# Mutating a nanobody against a DUF222 protein

The surface this nanobody covers is mostly helical, a patch of leucines and alanines bordered by acidic and basic side chains. It belongs to a DUF222 domain-containing protein from an Actinomycetes bacterium.

Target sequence: MRFASSRSSRSRLVDLVAALDEDDAPAAATWRLVSEAAAKLGLPRPSYPHVRRLVIAERHRRRLRRARNEILEEAASTLAAGRVPGFDYTLGRLLDAEAALAAEEAGVSETQGALRG

Starting nanobody: QVQLVESGGGLVQAGGSLRLSCAASGSILKSKLIGWYRQAPGKQRELVAAIYGGGSTSYADSVKGRFTLSRDNAKNTVYLQMNSLKPEDTAVYYCNVWEDEDYWGQGTQVTVSS

Predicted starting complex, target first:
């Protein structure tokens, strides 16, 4: 088989949405860009509803990353001020944020894995 | 707006290696997709390797494991390391950068002898 499997095509589509989607743009704009990129990469043209679901997931993942980064910035600011963060509390919050990101990554993969292939 | 110059092509024996370079006249940091295509005489141009997003790569099945795409953002340069070359890799290799439009280089010849 010289072309990508359905699993490979799904992985690249997720990557393309992550690369091409902008928070303040309509999902239709992302769909047009992703469609052009898919053609360049020899991938099937994706449907709009599929891309829209991926856009929603990507923007949720961006929110989770921003939340995690705020925790890290809070801890760094505390240390720069010469204070010791509450280790159990800060570590717990960071572990929760990282677990949420990991779950979101896995959920996106499972959602796209429902495609026949 | 972006000019691309390929280099590093040439004649090499089967099993050998070449490293192609694509130097861009401007920043490639905002590129949606950067890649290498090739076209052998009498054949359609085909994608060889592409890099997009935060570093995701895509390779044609015929080159996986042998070719490696990389970039150096400070030098505005994209590289294609080609190992274990075969006669069927003989082609003109073109660099492509996609931003708002496609930009193409003039191509560099790669010839792999038996």
């Amino acid at each position: 088989m010289r072309f990508a499997s359905s699993r490979s095509s799904r992985s690249r589509l997720v990557d393309l949405v992550a690369a091409l989607d902008e928070d303040d743009a309509p999902a239709a704009a992302t769909w047009r860009l992703v469609s052009e990129a898919a053609a360049k990469l020899g991938l099937p043209r994706p449907s709009y509803p599929h891309v829209r679901r991926l856009v929603i997931a990507e923007r949720h993942r961006r929110r989770l990353r921003r939340a995690r980064n705020e925790i890290l910035e809070e801890a760094a600011s505390t240390l720069a001020a010469g204070r010791v963060p509450g280790f159990d509390y800060t570590l717990g919050r960071l572990l929760d944020a990282e677990a949420a990101l990991a779950a979101e990554e896995a959920g996106v993969s499972e959602t796209q894995g429902a495609l026949r292939g | 707006q972006v000019q691309l110059v390929e280099s590093g092509g040439g004649l090499v024996q089967a099993g050998g290696s070449l490293r192609l370079s694509c130097a861009a006249s401007g920043s490639i940091l905002k590129s949606k997709l950067i890649g290498w295509y090739r076209q052998a005489p009498g054949k359609q141009r085909e994608l060889v390797a592409a890099i997009y997003g935060g570093g995701s790569t895509s390779y044609a099945d015929s080159v996986k494991g042998r070719f490696t795409l990389s970039r150096d953002n400070a030098k505005n340069t994209v590289y294609l390391q080609m190992n274990s070359l075969k006669p069927e890799d003989t082609a003109v290799y073109y660099c492509n950068v996609w931003e708002d439009e496609d930009y193409w280089g003039q191509g560099t010849q790669v010839t792999v002898s038996s």

All structures and binding outcomes here are computed predictions, with no affinity measurements behind them. Numbering is sequential along each chain and follows no antibody scheme. Mutations are always in the binder, and each mutant is made from and compared with the working design, the best so far.

## L33D/A50D

Binder Leu33 in CDR1 rests against target Leu41, which Ala50 in CDR2 just grazes. What happens when both become aspartate?

Predicted binding is weaker. No reliable pose emerges, but two carboxylates beside a leucine would probably be costly to bury.

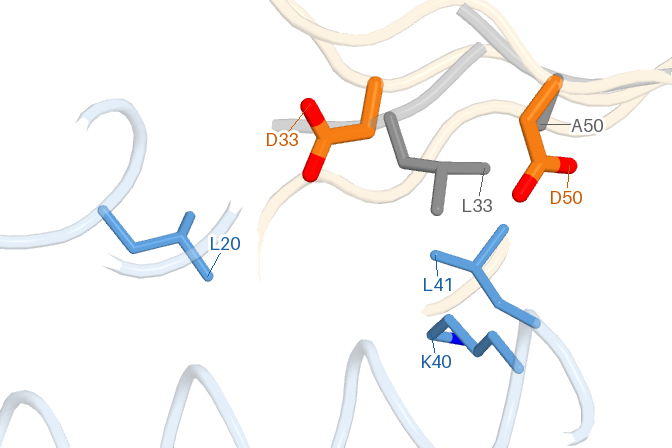
L33D/A50D overlaid on the earlier pose, with old side chains gray, new ones orange, and target Leu20, Lys40 and Leu41 blue. Only one of the repeated predictions is pictured each time, with dashes for its possible hydrogen bonds; some don't hold up in repeat predictions, and the text doesn't count them.

## Y59F/D102E

Tyr59 in CDR2 has no steady partner, while Asp102 in CDR3 forms a salt bridge with target Lys40 near target Glu36. How does removing a hydroxyl and lengthening the acid affect binding?

The mutant has weaker predicted binding and an uncertain placement. Glutamate may fit less well between those charges, though Y59F could also contribute.

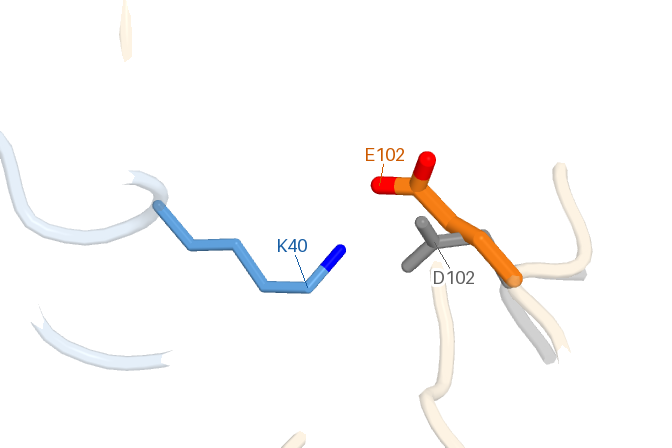
D102E laid onto the earlier pose beside target Lys40.

## W98F/D100R

In CDR3, Trp98 lies against target Glu36, Ala37 and Lys40, and Asp100 makes no lasting contact. What do a smaller ring and a reversed charge do?

Predicted binding is stronger, and this becomes the working design. The pose shifts: Phe98 keeps the tryptophan's partners and adds target Leu20 and Leu33, while binder Lys32 leaves target Leu20. Arg100 only brushes target Leu33. The smaller ring may settle better among the leucines, but neither mutation is tested alone.

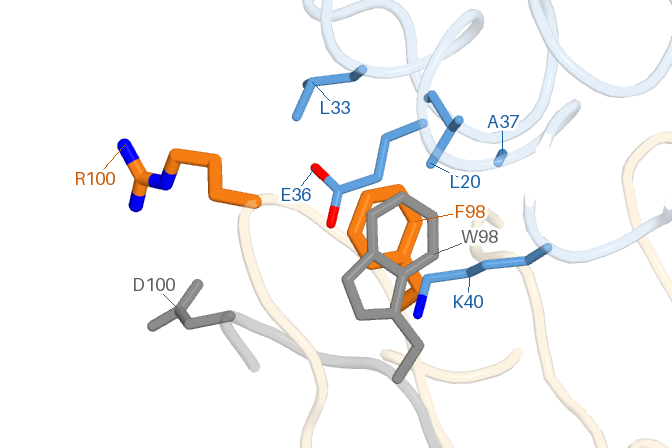
W98F/D100R with target Leu20, Leu33, Glu36, Ala37 and Lys40.

## Y52F/S56G

In CDR2, Tyr52 touches target Arg12, Asp15, Leu16 and Leu41, and Ser56 hydrogen-bonds to target Asp15. What follows when both hydroxyls go?

Binding is predicted to be much weaker, with no dependable pose. Glycine cannot make a side-chain hydrogen bond and may also loosen the loop.

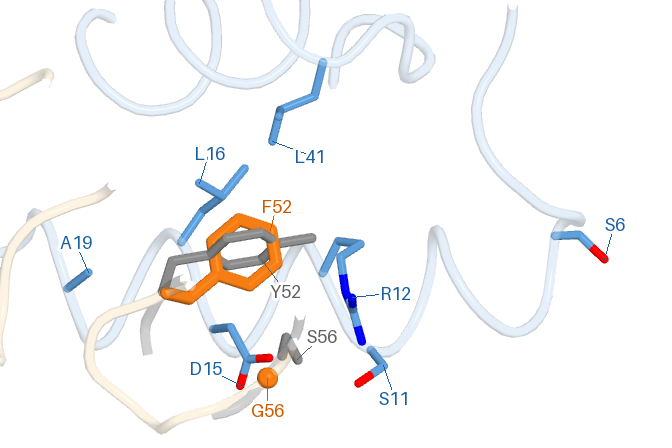
Y52F/S56G with target Arg12, Asp15, Leu16 and Leu41.

## S56L/D102Y

Ser56 bonds to target Asp15, and Asp102 pairs with target Lys40. How do bulkier, uncharged residues fare here?

They give far weaker predicted binding. The mutant cannot be placed with confidence, but losing polar partners on two loops is a plausible cause.

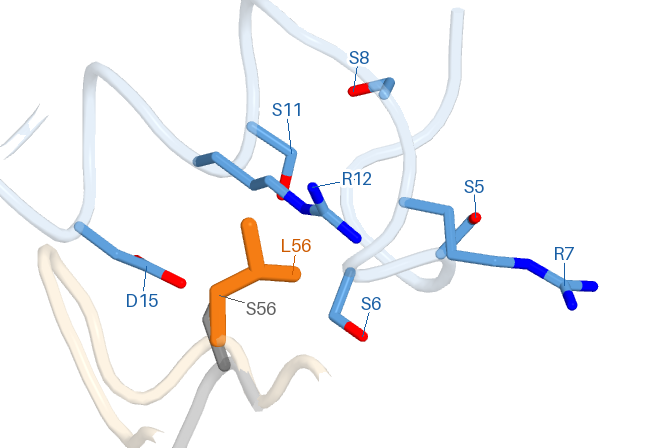
S56L on the earlier pose, near target Ser11, Arg12 and Asp15.

## L33I/G53L/F98E

Binder Leu33 now meets target Ala37, Gly53 in CDR2 skims target Asp15 and Ala19, and Phe98 covers the patch around target Leu20 and Leu33. What comes of changing all three?

Predicted binding becomes much weaker, and the pose is unresolved. A charge on the hydrophobic patch is a likely culprit, although crowding at position 53 could matter too.

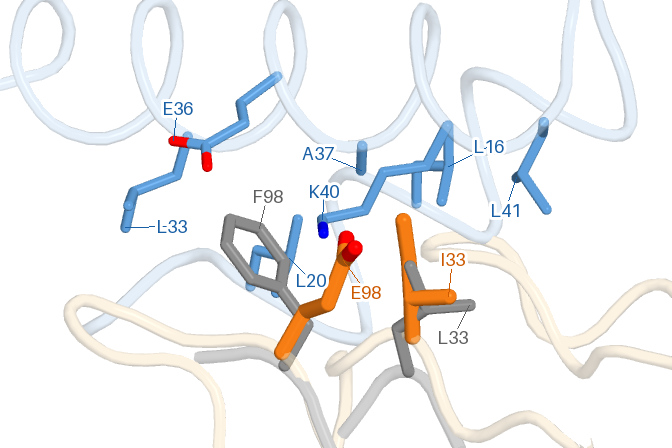
F98E and L33I on the earlier pose, with target Leu20, Leu33, Ala37 and Leu41.

## G53W/D102A

Gly53 sits lightly against target Asp15 and Ala19, while Asp102 bridges to target Lys40. What if the first grows and the second shrinks?

The result is much weaker predicted binding, without a trustworthy pose. Tryptophan may not fit so near the helix, and alanine cannot form the salt bridge.

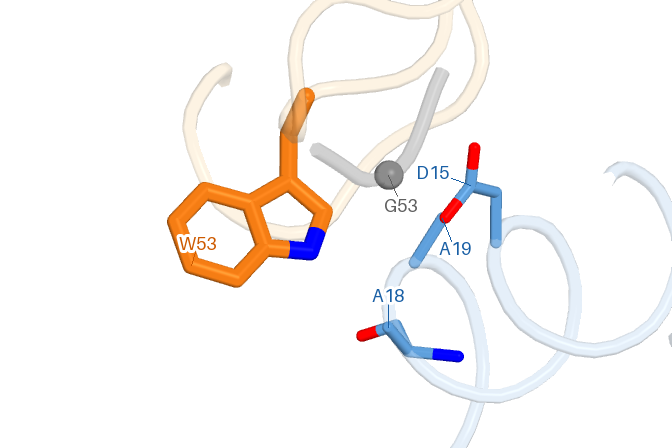
G53W superimposed on the earlier pose by target Asp15, Ala18 and Ala19.

## L33R/G53A

Binder Leu33 contacts target Ala37, and Gly53 lies just within reach of target Asp15 and Ala19. What is the effect of adding a charge and a methyl group?

Predicted binding is far weaker. With no clear pose to inspect, one can only infer that arginine suits the nonpolar site poorly or that even alanine crowds position 53.

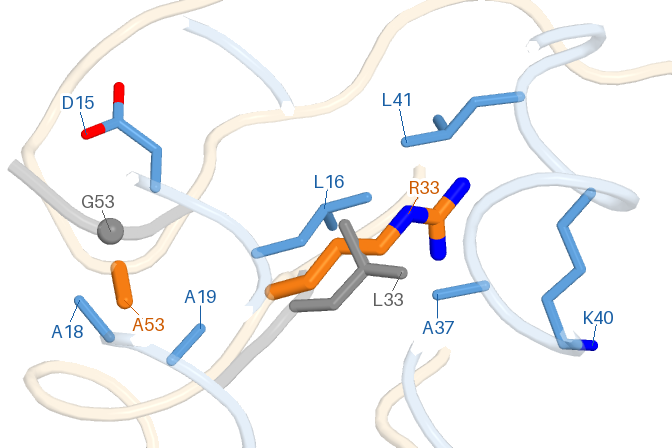
L33R/G53A on the earlier pose, with target Asp15, Ala19, Ala37 and Leu41.

## L33Y/F98Y

Binder Leu33 and Phe98 share target Ala37, and Phe98 also reaches target Leu20 and Leu33. How do two tyrosines compare?

This mutant's predicted binding is much weaker, and its position is undetermined. One or both hydroxyls may end up buried without a hydrogen-bond partner.

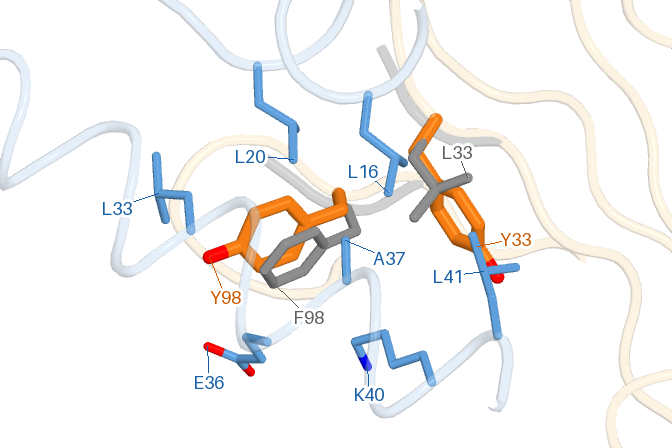
L33Y/F98Y overlaid on the earlier pose among target Leu20, Leu33, Ala37 and Leu41.

## S31I/K32R/G53S

In CDR1, Ser31 grazes target Ala18, Ala19 and Leu20, and Lys32 forms a salt bridge with target Glu22. Gly53 skims target Asp15 and Ala19. What does enlarging all three do?

It makes predicted binding much weaker and leaves no credible pose. Arginine keeps the positive charge, so shape or crowding may be responsible.

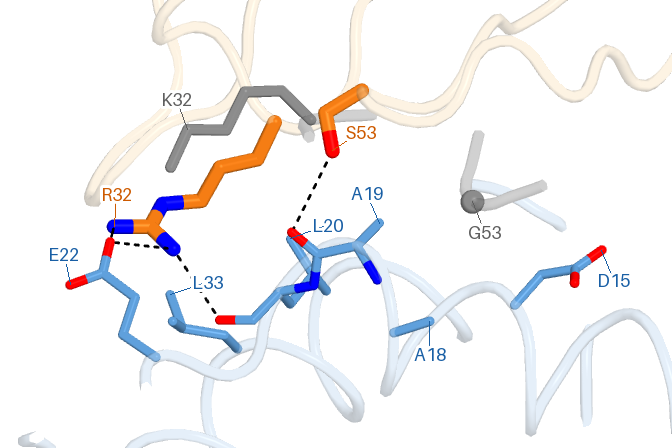
K32R and G53S with target Asp15, Ala19 and Glu22.

## K32A/S56Y/T57L

Lys32 pairs with target Glu22, Ser56 bonds to target Asp15, and Thr57 in CDR2 brushes target Ser6 and Arg12. How does a more hydrophobic trio perform?

Predicted binding is weaker. Tyr56 leans on target Arg7 and Arg12 and hydrogen-bonds to the latter, while Ala32 and Leu57 find no steady partner. The new contacts apparently do not make up for those lost with the two acids.

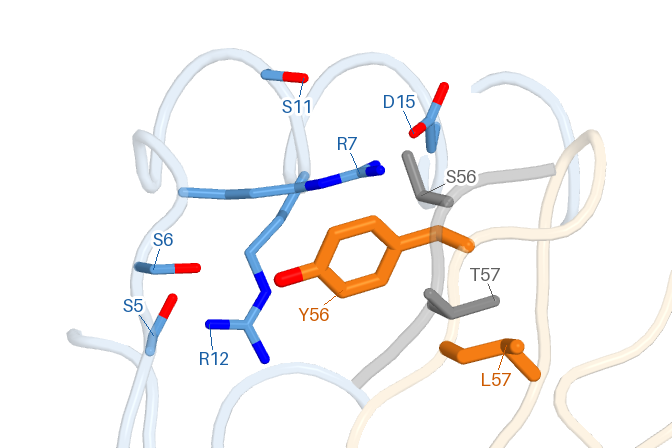
S56Y and T57L with target Ser6, Arg7, Arg12 and Asp15.

## S56G/F98L

Ser56 engages target Asp15, and Phe98 spans target Leu20, Leu33, Glu36, Ala37 and Lys40. What happens when both get smaller?

Much weaker binding is predicted, with no settled pose. Leucine may cover the patch less fully than a flat ring, and glycine gives up the serine hydroxyl.

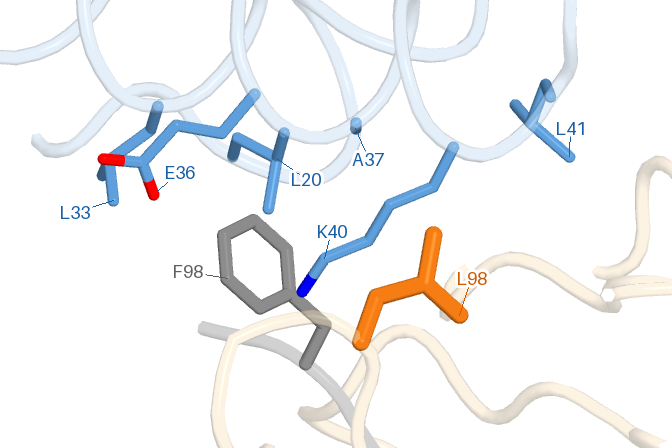
F98L with target Leu20, Leu33, Ala37 and Lys40.

## S58L/R100L

Ser58 in CDR2 has only glancing contact with target Arg12 and Leu41, as Arg100 does with target Leu33. What do leucines bring to these positions?

They leave predicted binding far weaker and the pose uncertain. The light contacts of the old residues do not explain so large a change.

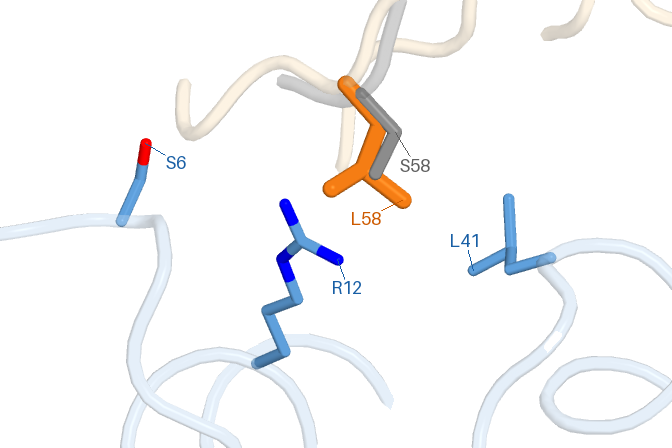
S58L on the earlier pose, beside target Ser6, Arg12 and Leu41.

## R100W/D102E

Arg100 grazes target Leu33, and Asp102 pairs with target Lys40. How does CDR3 respond to an indole and a longer acid?

Predicted binding turns much weaker, with no reliable placement. Removing the arginine makes the loop more negative, which may be unwelcome near the target's acids.

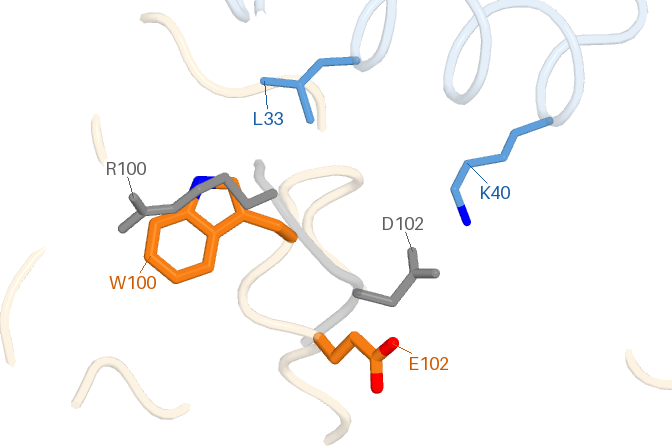
R100W/D102E laid onto the earlier pose with target Leu33 and Lys40.

## Y52F/S56E

Tyr52 and Ser56 both lie against target Asp15, with the serine hydrogen-bonded to it. What if they become phenylalanine and glutamate?

The prediction is for much weaker binding. No firm pose results, but glutamate would probably repel target Asp15.

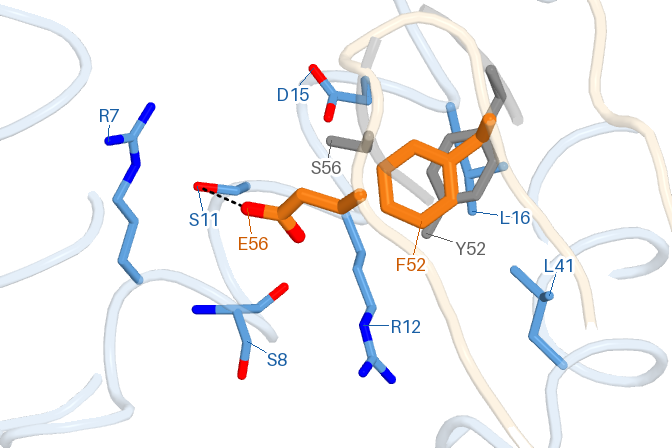
Y52F/S56E with target Arg12, Asp15, Leu16 and Leu41.

## Y52F/S58H

Tyr52 sits among target Arg12, Asp15, Leu16 and Leu41, and Ser58 just reaches the same arginine and Leu41. How do phenylalanine and histidine fare?

Predicted binding is weaker, and the geometry is unclear. Every mutant carrying Y52F loses ground, suggesting that the hydroxyl matters, though it is never removed alone.

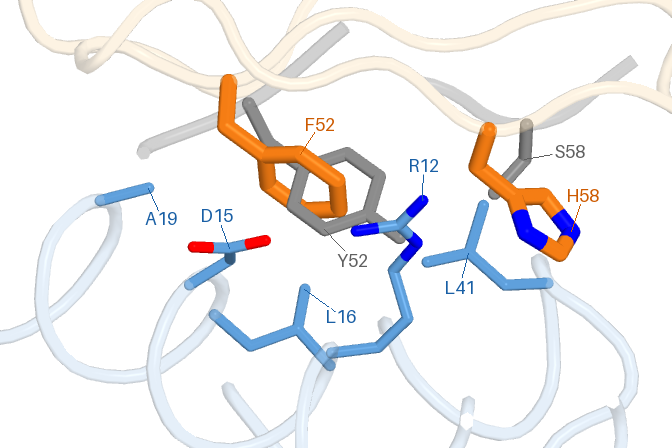
Y52F/S58H with target Arg12, Asp15, Leu16 and Leu41.

## S31R/T57I

Ser31 lightly touches target Ala18, Ala19 and Leu20, and Thr57 skims target Ser6 and Arg12. What do arginine and isoleucine do here?

Predicted binding is much stronger, and both mutations join the working design. Ile57 makes a backbone hydrogen bond to target Arg12, perhaps because its branched side chain favors a suitable backbone shape. Arg31 lies near target Arg65, a like charge, so the contacts explain the gain only in part.

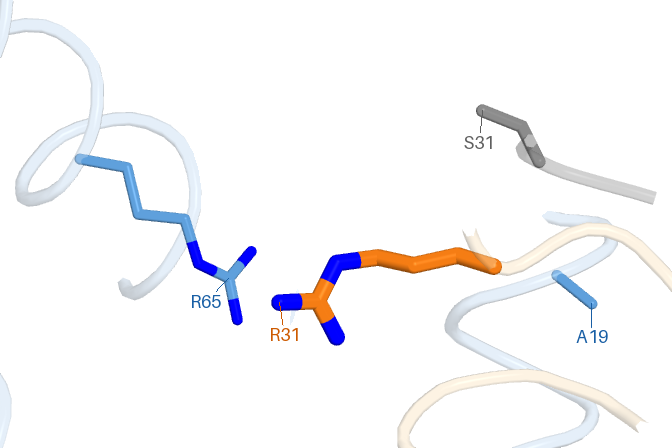
S31R with target Ala19 and Arg65.

## R31K/K32R/R100E

Arg31 is near target Arg65, Lys32 now only brushes target Ala19, and Arg100 grazes target Glu22 and Leu33. What follows from swapping two bases and reversing a charge?

Far weaker predicted binding follows, without a convincing pose. Glu100 may repel target Glu22, though the CDR1 swaps could share the responsibility.

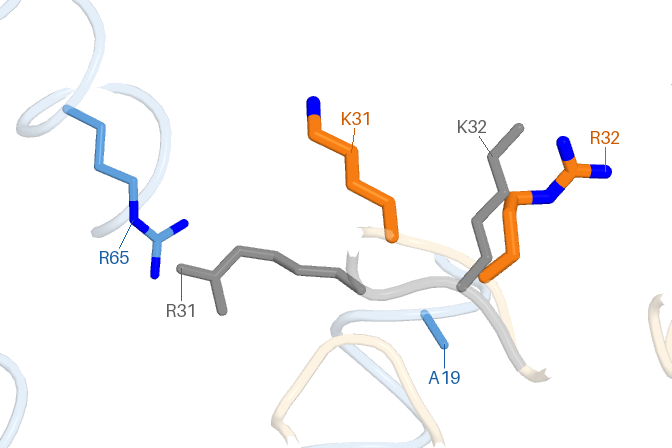
R31K and K32R on the earlier pose, with target Ala19 and Arg65.

## K30S/L33F/E99G

Lys30 in CDR1 has no steady contact, binder Leu33 rests on target Leu41, and Glu99 in CDR3 skims target Leu20 and Leu33. What does trading two charges for small residues while adding a ring do?

Predicted binding is stronger, and all three mutations are kept. Phe33 reaches target Leu16, Ala37 and Leu41, while Ser30 still has no partner and Gly99 keeps the same faint contacts.

Elsewhere, binder Lys32 regains its salt bridge with target Glu22, and Phe98 regains target Leu33. Framework Leu47 moves from target Leu41 to Lys40, which loses its salt bridge with binder Asp102. Fuller hydrophobic packing is a likely reason for the gain, though removing Glu99 may also help.

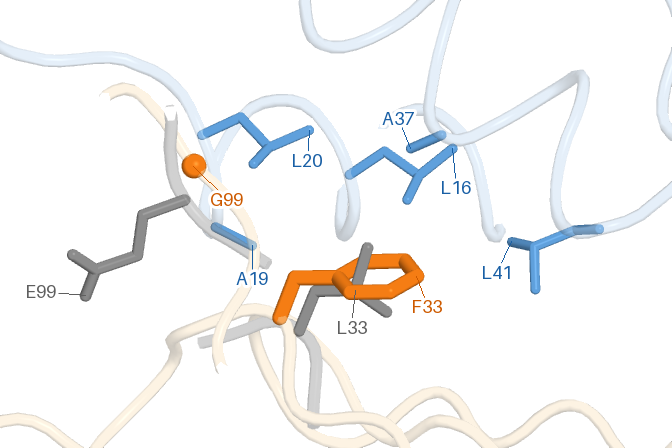
L33F and E99G with target Leu16, Leu20, Ala37 and Leu41.

## K30S/S31R/L33F/T57I/W98F/E99G/D100R

The best design overall carries these seven mutations. Its predicted binding is much stronger than that of the starting nanobody, and its interface is modelled with moderate confidence.

Final sequence: QVQLVESGGGLVQAGGSLRLSCAASGSILSRKFIGWYRQAPGKQRELVAAIYGGGSISYADSVKGRFTLSRDNAKNTVYLQMNSLKPEDTAVYYCNVFGREDYWGQGTQVTVSS

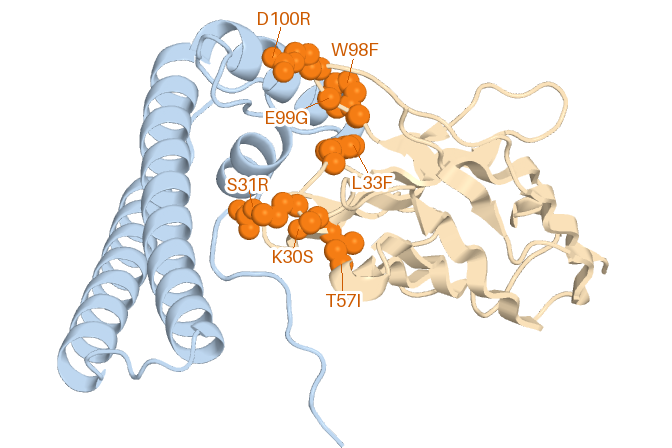
The whole final complex, with the target pale blue, the binder pale orange and side chains that differ from the start as orange spheres.

## What this target wants from a binder

The predictions favor nonpolar rings at the center. Binder Phe33 and Phe98 together cover target Leu16, Leu20, Leu33, Ala37 and Leu41. Mutants with charges or tyrosines at these two positions have weaker predicted binding, as do those with Ile33 or Leu98.

In CDR2 they favor tyrosine at 52, glycine at 53 and serine at 56. Tyr52 lies across target Arg12, Asp15, Leu16 and Leu41, while Ser56 and the Gly54 backbone hydrogen-bond to target Asp15. Every mutant that alters position 52, 53 or 56 is predicted to bind more weakly.

At the rim they favor positive side chains. In the final model, binder Arg31 pairs with target Glu58 despite the nearby target Arg65, Lys32 with target Glu22, and Arg100 with target Asp24. The salt bridge from binder Asp102 appears dispensable.

Because every mutant combines mutations, each preference is an inference. Taken together, the predictions argue against polar groups on the leucine patch, added bulk at binder position 53, loss of the serine that meets target Asp15, and acids facing the target's own acids.